Sequential substitutions in a 63-residue minibinder against the methyltransferase RsmD

The target was the 16S rRNA (guanine(966)-N(2))-methyltransferase RsmD from a Candidate Phyla bacterium.

Target sequence: MIRLIGGDYKNHDIKTEHLLGKNTRPSSAIIRKSLFDLLGKIEGKRCLDLFAGSGVLGIEALSRKAKFVFFIDKDKSAIMQIKKNLNEMNFGNKSEVHNTDYRMALRALSKRNELFDIVFLDPPYRLTEAFDVINHIAGAGIMKKESVGVLLSNAKKHFGFENVEIIKDKLFTQTRITIFKGV
Starting binder, the first baseline: QDEPISDEQFDRYYAEAEKIAKERKENGEFKKKRGGSAKEEEQAYPAALMELLFAALALAQNQ

In silico complex, binder last:
Amino acid sequence: MIRLIGGDYKNHDIKTEHLLGKNTRPSSAIIRKSLFDLLGKIEGKRCLDLFAGSGVLGIEALSRKAKFVFFIDKDKSAIMQIKKNLNEMNFGNKSEVHNTDYRMALRALSKRNELFDIVFLDPPYRLTEAFDVINHIAGAGIMKKESVGVLLSNAKKHFGFENVEIIKDKLFTQTRITIFKGV
Amino acid sequence: QDEPISDEQFDRYYAEAEKIAKERKENGEFKKKRGGSAKEEEQAYPAALMELLFAALALAQNQ
Repeated sequence: MIRLIGGDYKNHDIKTEHLLGKNTRPSSAIIRKSLFDLLGKIEGKRCLDLFAGSGVLGIEALSRKAKFVFFIDKDKSAIMQIKKNLNEMNFGNKSEVHNTDYRMALRALSKRNELFDIVFLDPPYRLTEAFDVINHIAGAGIMKKESVGVLLSNAKKHFGFENVEIIKDKLFTQTRITIFKGV
Repeated sequence: QDEPISDEQFDRYYAEAEKIAKERKENGEFKKKRGGSAKEEEQAYPAALMELLFAALALAQNQ
């Protein structure tokens, strides 16, 4: 169970049975609180949760009145559980959920001319592979100049991304939150 | 390993998924059911296209 920390569903627990025995961990409540405090206004925003996992980042955004959230994960069990949680919370009309690799998702979203205000990036990759993710996002053209990306990583040192303007960069013990302008 | 699908193959799968989804829309398969909203119908077509596409890509990657 993961507890939502803000918005209309504050203190609601979402089910995460699909994560039992997996080598992945959802972001902590402290990290999520800091992330959403740094983002500010979520109401009316279109968001992309590109490595959704538990879906907690996208669901937290919906609880905070995001207009619409796309959820992407290549793990089918994660996607099935995300769909169940969204339906239970009546977020079905404010979400779109797909089981696919992020590269395929970005290509499809680009062909649909989708634009996002906020993109959540909590990939299960090392930071060097996160550069590849950001490059694919730039190539897909799914962010506006005023959009923001949010990268969660375990990097101890900040690394610049080529042609990416970093707005905020904050380290909590072993989790780094990097907010960057649209690419 | 992670991306066996070429850009050309992706585009072919996308075009086929789009064709099928468009036929389903023309056949009224996305029309609002009793109590549904026009917004739900508007979003159903592109979502169905994506589901068709990703199902096809998944099959191709298992070959």

All structures and changes in binding described here were computed; none was measured.

1. The first mutant carried one substitution in the binder's second helix, methionine 50 to phenylalanine. It was predicted to boost binding and became the new baseline. Met50 had rested against His98, Ala108, Leu109 and Arg112 of the target, and Phe50 met the same four residues. The broader aromatic side chain probably covered this mostly nonpolar patch more fully. The binder's Gln43 also gained side-chain hydrogen bonds to the target backbone at Gly92 and Ser95, and the backbone of Pro46 gained one to Arg112.

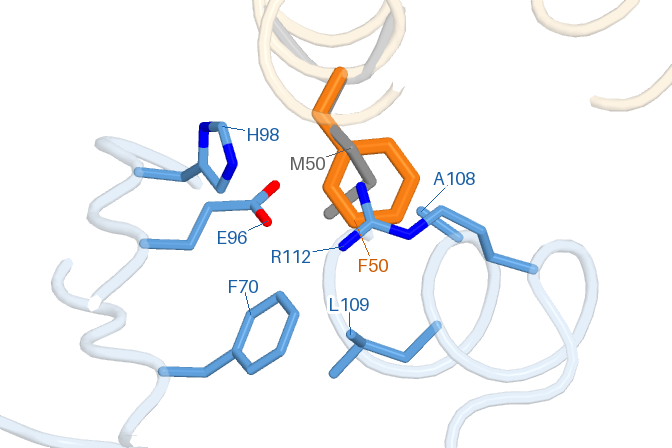
Close-up of methionine 50 to phenylalanine, with the old side chain in gray, the new one in orange and target residues, including His98, Ala108, Leu109 and Arg112, in blue. Here and below, any dashes link polar atoms that lie close in one sampled model; some don't hold up in repeat predictions, and the text doesn't count them.

2. The next mutant combined tyrosine 14 to phenylalanine, in the first helix, with alanine 47 to leucine, in the second. Together they were expected to reduce affinity, so the baseline was kept. Phe14 still lay against target Lys111, and Leu47 still touched target Glu96. The losses fell elsewhere: the binder's Glu51 no longer reached His98, and Gln43 lost its bond to the backbone of Gly92. Losing the polar contact with His98 may have contributed, but the two substitutions were not separated.

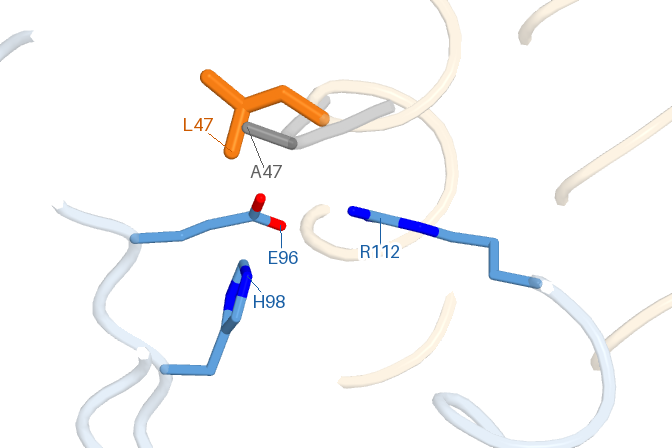
Close-up of alanine 47 to leucine, with target residues Glu96, His98 and Arg112.

3. Glutamate 51 to aspartate, in the second helix, was tested alone. Predicted binding was essentially unchanged, and the baseline stayed as it was. Asp51 kept the hydrogen bond to target His98 but made less contact with its side chain, as expected of a shorter acid. Gln43 lost its contact with Phe68 and its bonds to the backbone of Gly92 and Ser95, apparently at little cost.

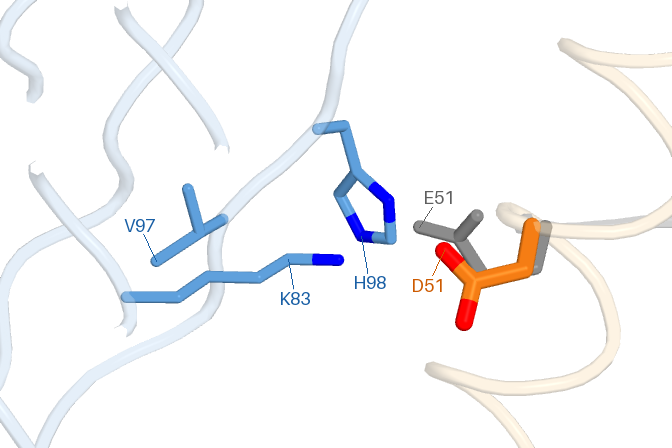
Close-up of glutamate 51 to aspartate, with target residues Lys83, Val97 and His98.

4. This mutant paired aspartate 2 to proline, in the N-terminal loop, with proline 46 to glutamate, at the second helix. The pair was predicted to enhance affinity and was carried forward as the baseline. Neither residue 2 had a steady target contact. Glu46 kept both the backbone hydrogen bond to Arg112 and the contact with that residue, but its negative charge came close to the target's Glu114. Gln43 again lost its bonds to the backbone of Gly92 and Ser95. The contacts do not explain the gain, and it cannot be assigned to either substitution.

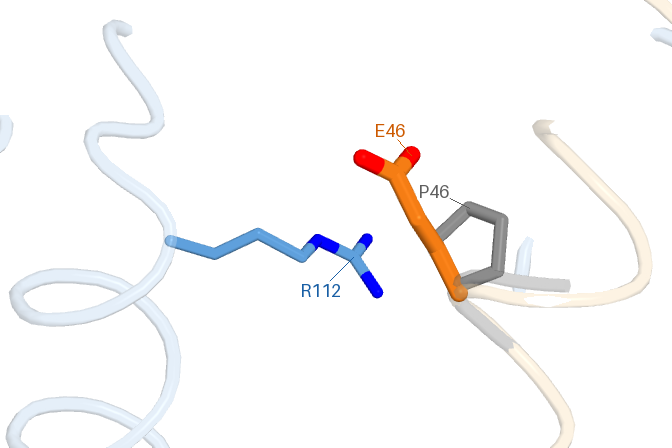
Close-up of proline 46 to glutamate, with target residue Arg112.

5. Phenylalanine 10 to glutamine, in the first helix, was combined with glutamate 46 to tryptophan. Binding was predicted to diminish sharply, and the baseline was retained. In the baseline, Phe10 covered Met104, Arg107, Ala108 and Lys111 of the target, while residue 46 sat at Arg112. The mutant had no reliably predicted placement on the target, so its new contacts cannot be read. Replacing a large nonpolar side chain with a polar one at residue 10 is a plausible cause, though the tryptophan may have contributed.

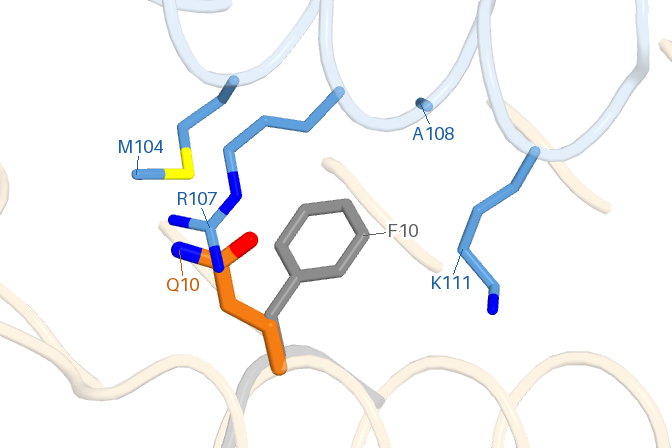
Close-up of phenylalanine 10 to glutamine, with the mutant laid onto the earlier design's pose and target residues Met104, Arg107, Ala108 and Lys111.

6. Four substitutions came together: isoleucine 5 to leucine, glutamate 46 to lysine, phenylalanine 54 to tyrosine and glutamine 61 to leucine. The mutant was expected to have far lower affinity, and the baseline did not change. Leu5 kept its backbone hydrogen bond to Arg107, and Lys46 kept its contacts with Arg112. Tyr54 still touched His98, Thr100, Met104, Ala105 and Ala108 of the target. Gln61 had made only a marginal contact with Met104, which Leu61 lost, and Phe10 moved off Lys111. The hydroxyl of Tyr54 may have suited its largely nonpolar surroundings poorly, but the contacts do not settle which change did the harm.

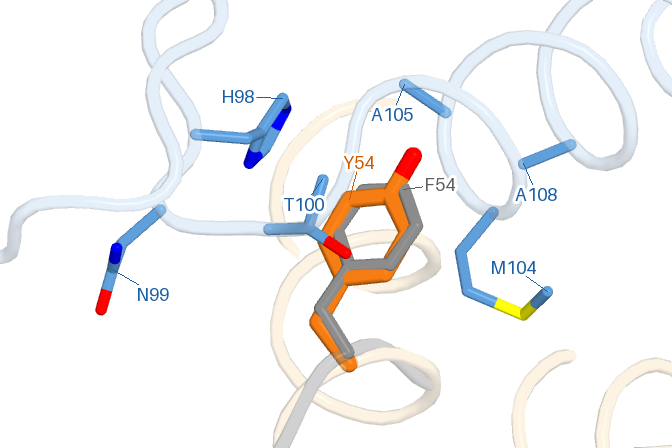
Close-up of phenylalanine 54 to tyrosine, with target residues His98, Asn99, Thr100, Met104, Ala105 and Ala108.

7. Phenylalanine 54 to leucine was made alone, in the middle of the second helix. It was predicted to diminish binding severely, and the baseline stood. Leu54 kept its contacts with target His98 and Thr100 but lost those with Met104, Ala105 and Ala108. The smaller, non-aromatic side chain probably left part of this surface unfilled. A new salt bridge between Glu46 and Arg112, and a new contact between the binder's Leu53 and Ala108, did not make up for the loss.

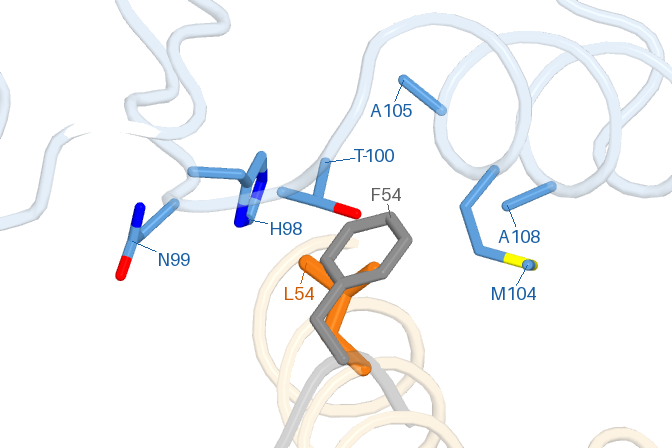
Close-up of phenylalanine 54 to leucine, with target residues His98, Asn99, Thr100, Met104, Ala105 and Ala108.

8. Alanine 47 to isoleucine, in the second helix, was the only substitution in this mutant. Affinity was expected to stay about the same, so the baseline was not replaced. Both side chains rested against target Glu96, and Gln43 lost its contact with Phe68. The extra nonpolar bulk probably found little to gain beside a charged residue.

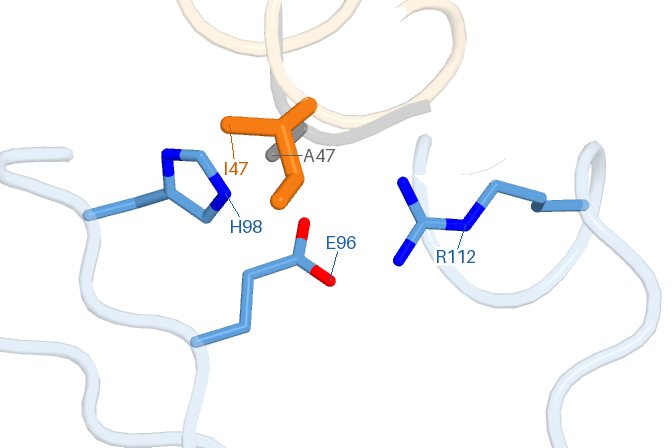
Close-up of alanine 47 to isoleucine, with target residues Glu96, His98 and Arg112.

9. Leucine 57 to methionine, further along the second helix, was also tested singly. It left predicted binding nearly level, and the baseline remained. Leu57 and Met57 both touched target Met104, although Phe10 lost its own contact there. The two side chains are similar in size and both nonpolar, which probably explains the small effect.

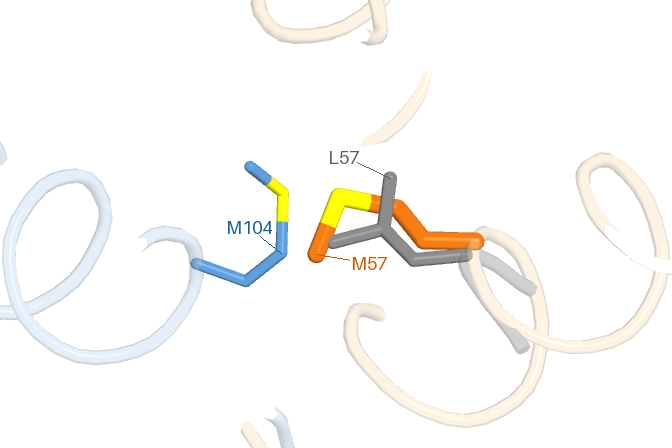
Close-up of leucine 57 to methionine, with target residue Met104.

10. This mutant joined glutamate 3 to serine, tyrosine 14 to methionine, glutamate 51 to lysine and phenylalanine 54 to valine. A very large loss of affinity was predicted, and the baseline was unchanged. Before the substitutions, Tyr14 lay against Lys111, Glu51 bonded to His98, and Phe54 filled the surface from His98 to Ala108; Glu3 had no steady contact. Afterward the binder could not be placed with confidence. The loss of aromatic bulk at residue 54 is a likely contributor, but the four effects cannot be divided.

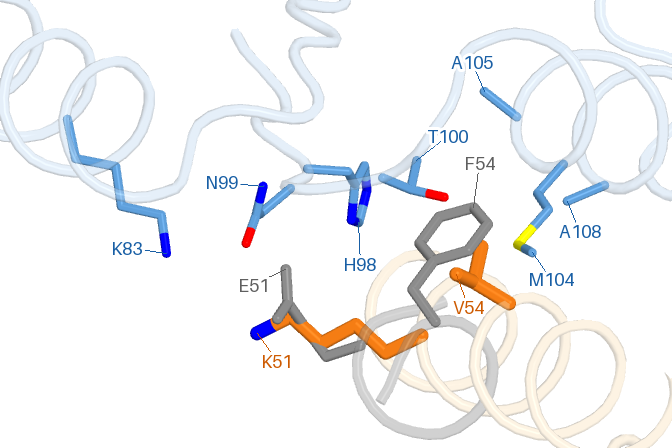
Close-up of phenylalanine 54 to valine and glutamate 51 to lysine, with target residues Lys83, His98, Asn99, Thr100, Met104, Ala105 and Ala108.

11. Glutamate 3 to aspartate, glutamate 46 to lysine, alanine 47 to serine and asparagine 62 to alanine were introduced together. The mutant was predicted to bind better and became the baseline. Lys46 formed a salt bridge with target Glu114, where Glu46 had placed like charges together. It kept its contacts with Arg112, despite now bringing a positive charge near that residue. Ser47 still touched Glu96, and Gln43 gained a hydrogen bond to Glu96. Residues 3 and 62 had no steady contact before or after. The charge reversal at residue 46 is a reasonable explanation, but the group was not separated here.

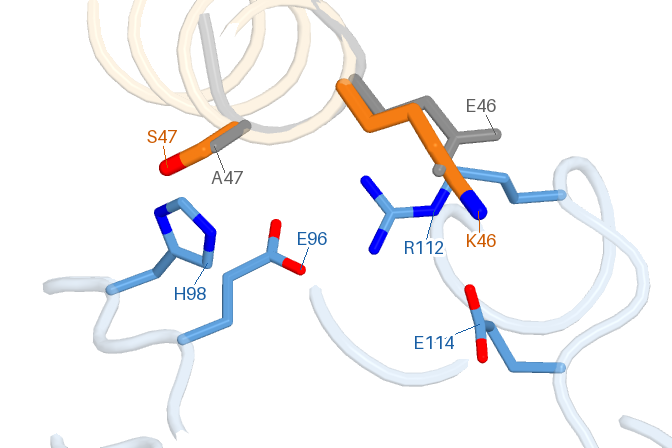
Close-up of glutamate 46 to lysine and alanine 47 to serine, with target residues Glu96, His98, Arg112 and Glu114.

12. Lysine 46 to leucine was paired with phenylalanine 54 to alanine. Together they were expected to reduce affinity drastically, and the baseline was kept. Leucine cannot form the salt bridge that Lys46 made with Glu114, and alanine is far too small to replace Phe54 across its five target contacts. Either loss could have mattered, and no dependable pose remained to show what contacts survived.

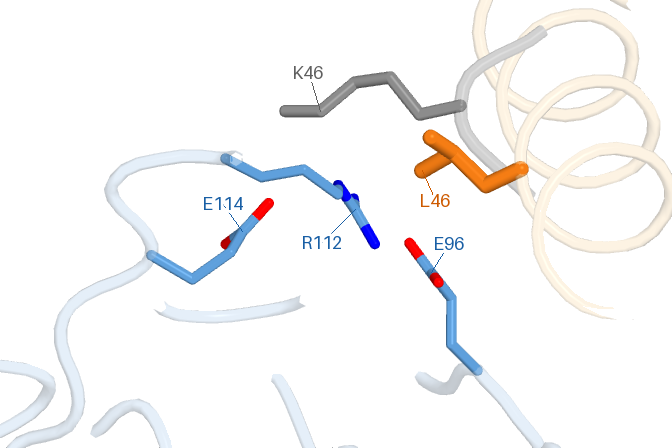
Close-up of lysine 46 to leucine, with target residues Glu96, Arg112 and Glu114.

13. Lysine 46 to glutamate was then tested alone. It was predicted to weaken binding, leaving the baseline in place. Glu46 had no steady target contact, and the whole pose shifted. The backbone bonds from Ile5 and Ser6 to Arg107 disappeared, as did the salt bridge between Asp11 and Lys111, while Phe50 gained a contact with Lys111. Loss of the positive charge facing Glu114 probably contributed.

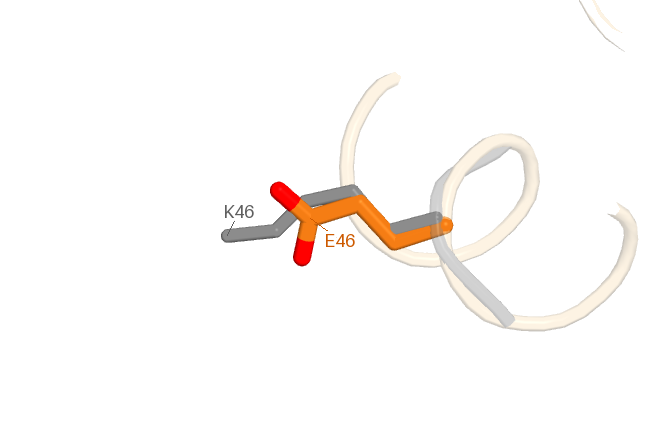
Close-up of lysine 46 to glutamate, with the old binder laid onto the new pose and no target residue close enough to be drawn.

14. Glutamate 51 to aspartate was repeated in the newer baseline. Again predicted binding barely moved, and the substitution was not carried forward. Asp51 retained the hydrogen bond to His98 with less side-chain contact, suggesting that the acid's bond mattered more than its length.

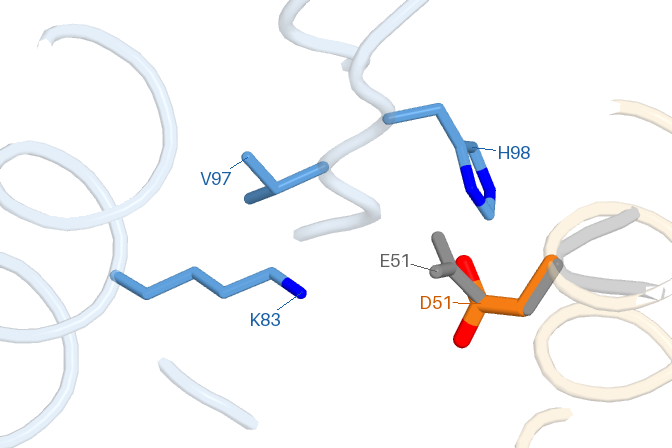
Close-up of glutamate 51 to aspartate in the newer baseline, with target residues Lys83, Val97 and His98.

15. Glutamine 1 to proline and arginine 34 to alanine, both in loops, were combined. Affinity was expected to remain about the same, and the baseline held. Gln1 had a hydrogen bond to target Arg103 that Pro1 lacked, while residue 34 had no steady contact in either form. The bond at this chain end probably added little.

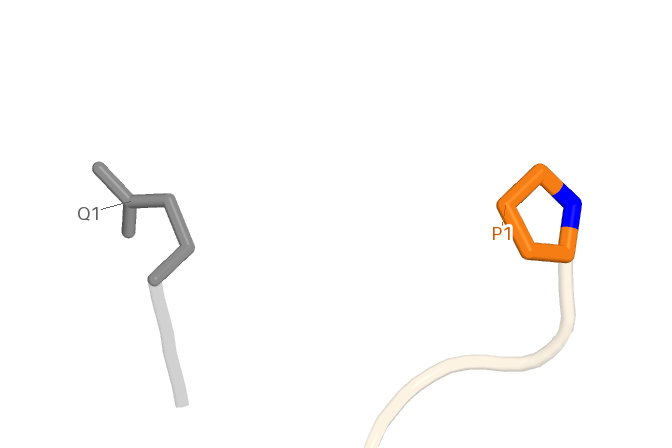
Close-up of glutamine 1 to proline, with the old binder laid onto the new pose and no target residue close enough to be drawn.

16. Tyrosine 45 to alanine, in the second helix, was the sole substitution. No appreciable change in binding was predicted, and the baseline was not replaced. Neither side chain had a steady target contact, which fits the flat result.

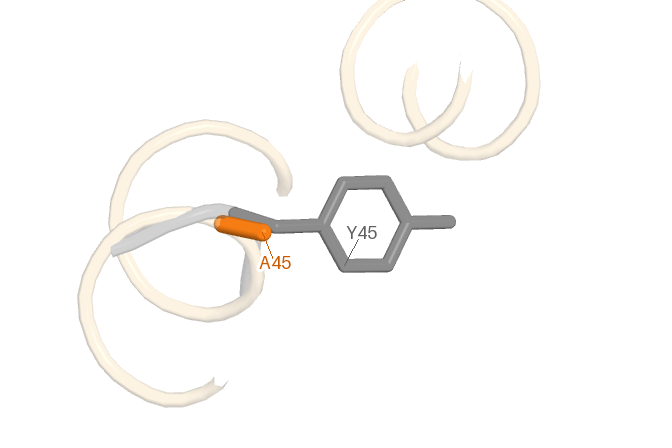
Close-up of tyrosine 45 to alanine, with no target residue close enough to be drawn.

The best design overall was therefore mutant 11, predicted to bind far better than the starting binder.

Final binder sequence: QPDPISDEQFDRYYAEAEKIAKERKENGEFKKKRGGSAKEEEQAYKSALFELLFAALALAQAQ

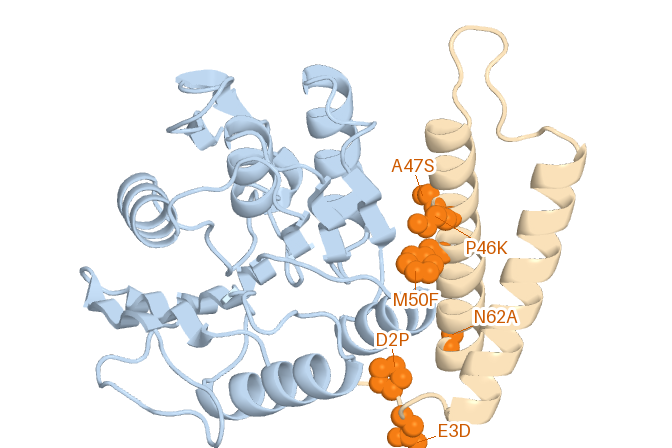
The whole final complex, with the target in pale blue, the binder in pale orange and the side chains that differ from the start as orange spheres.

For this target, the predictions favored a binder whose second helix presents aromatic side chains to the surface around His98, Met104 and Ala108. Phenylalanine at residue 54 had the strongest support: leucine alone was much worse, and tyrosine, valine and alanine all appeared in much weaker mutants, though alongside other substitutions. Phenylalanine was also favored over methionine at residue 50. At residue 10, a large nonpolar side chain looked advisable, but the glutamine test was confounded. Residue 57 accepted either leucine or methionine against Met104.

Charge mattered at the edge. Lysine at residue 46, facing Glu114, was favored over glutamate in a direct comparison, yet it did not rescue a mutant that also carried tyrosine 54. At residue 51, either acid kept the bond to His98; lysine was tried only in a failed combination. Residue 47, beside Glu96, gained nothing from isoleucine, and leucine appeared only in a weaker pair. Asp7 and Asp11 faced Arg107 and Lys111 with matching charge, but neither was varied.

The predictions therefore advise against shrinking residue 54, placing a negative charge at residue 46 near Glu114, or expecting much from residues without steady target contact, such as Tyr45.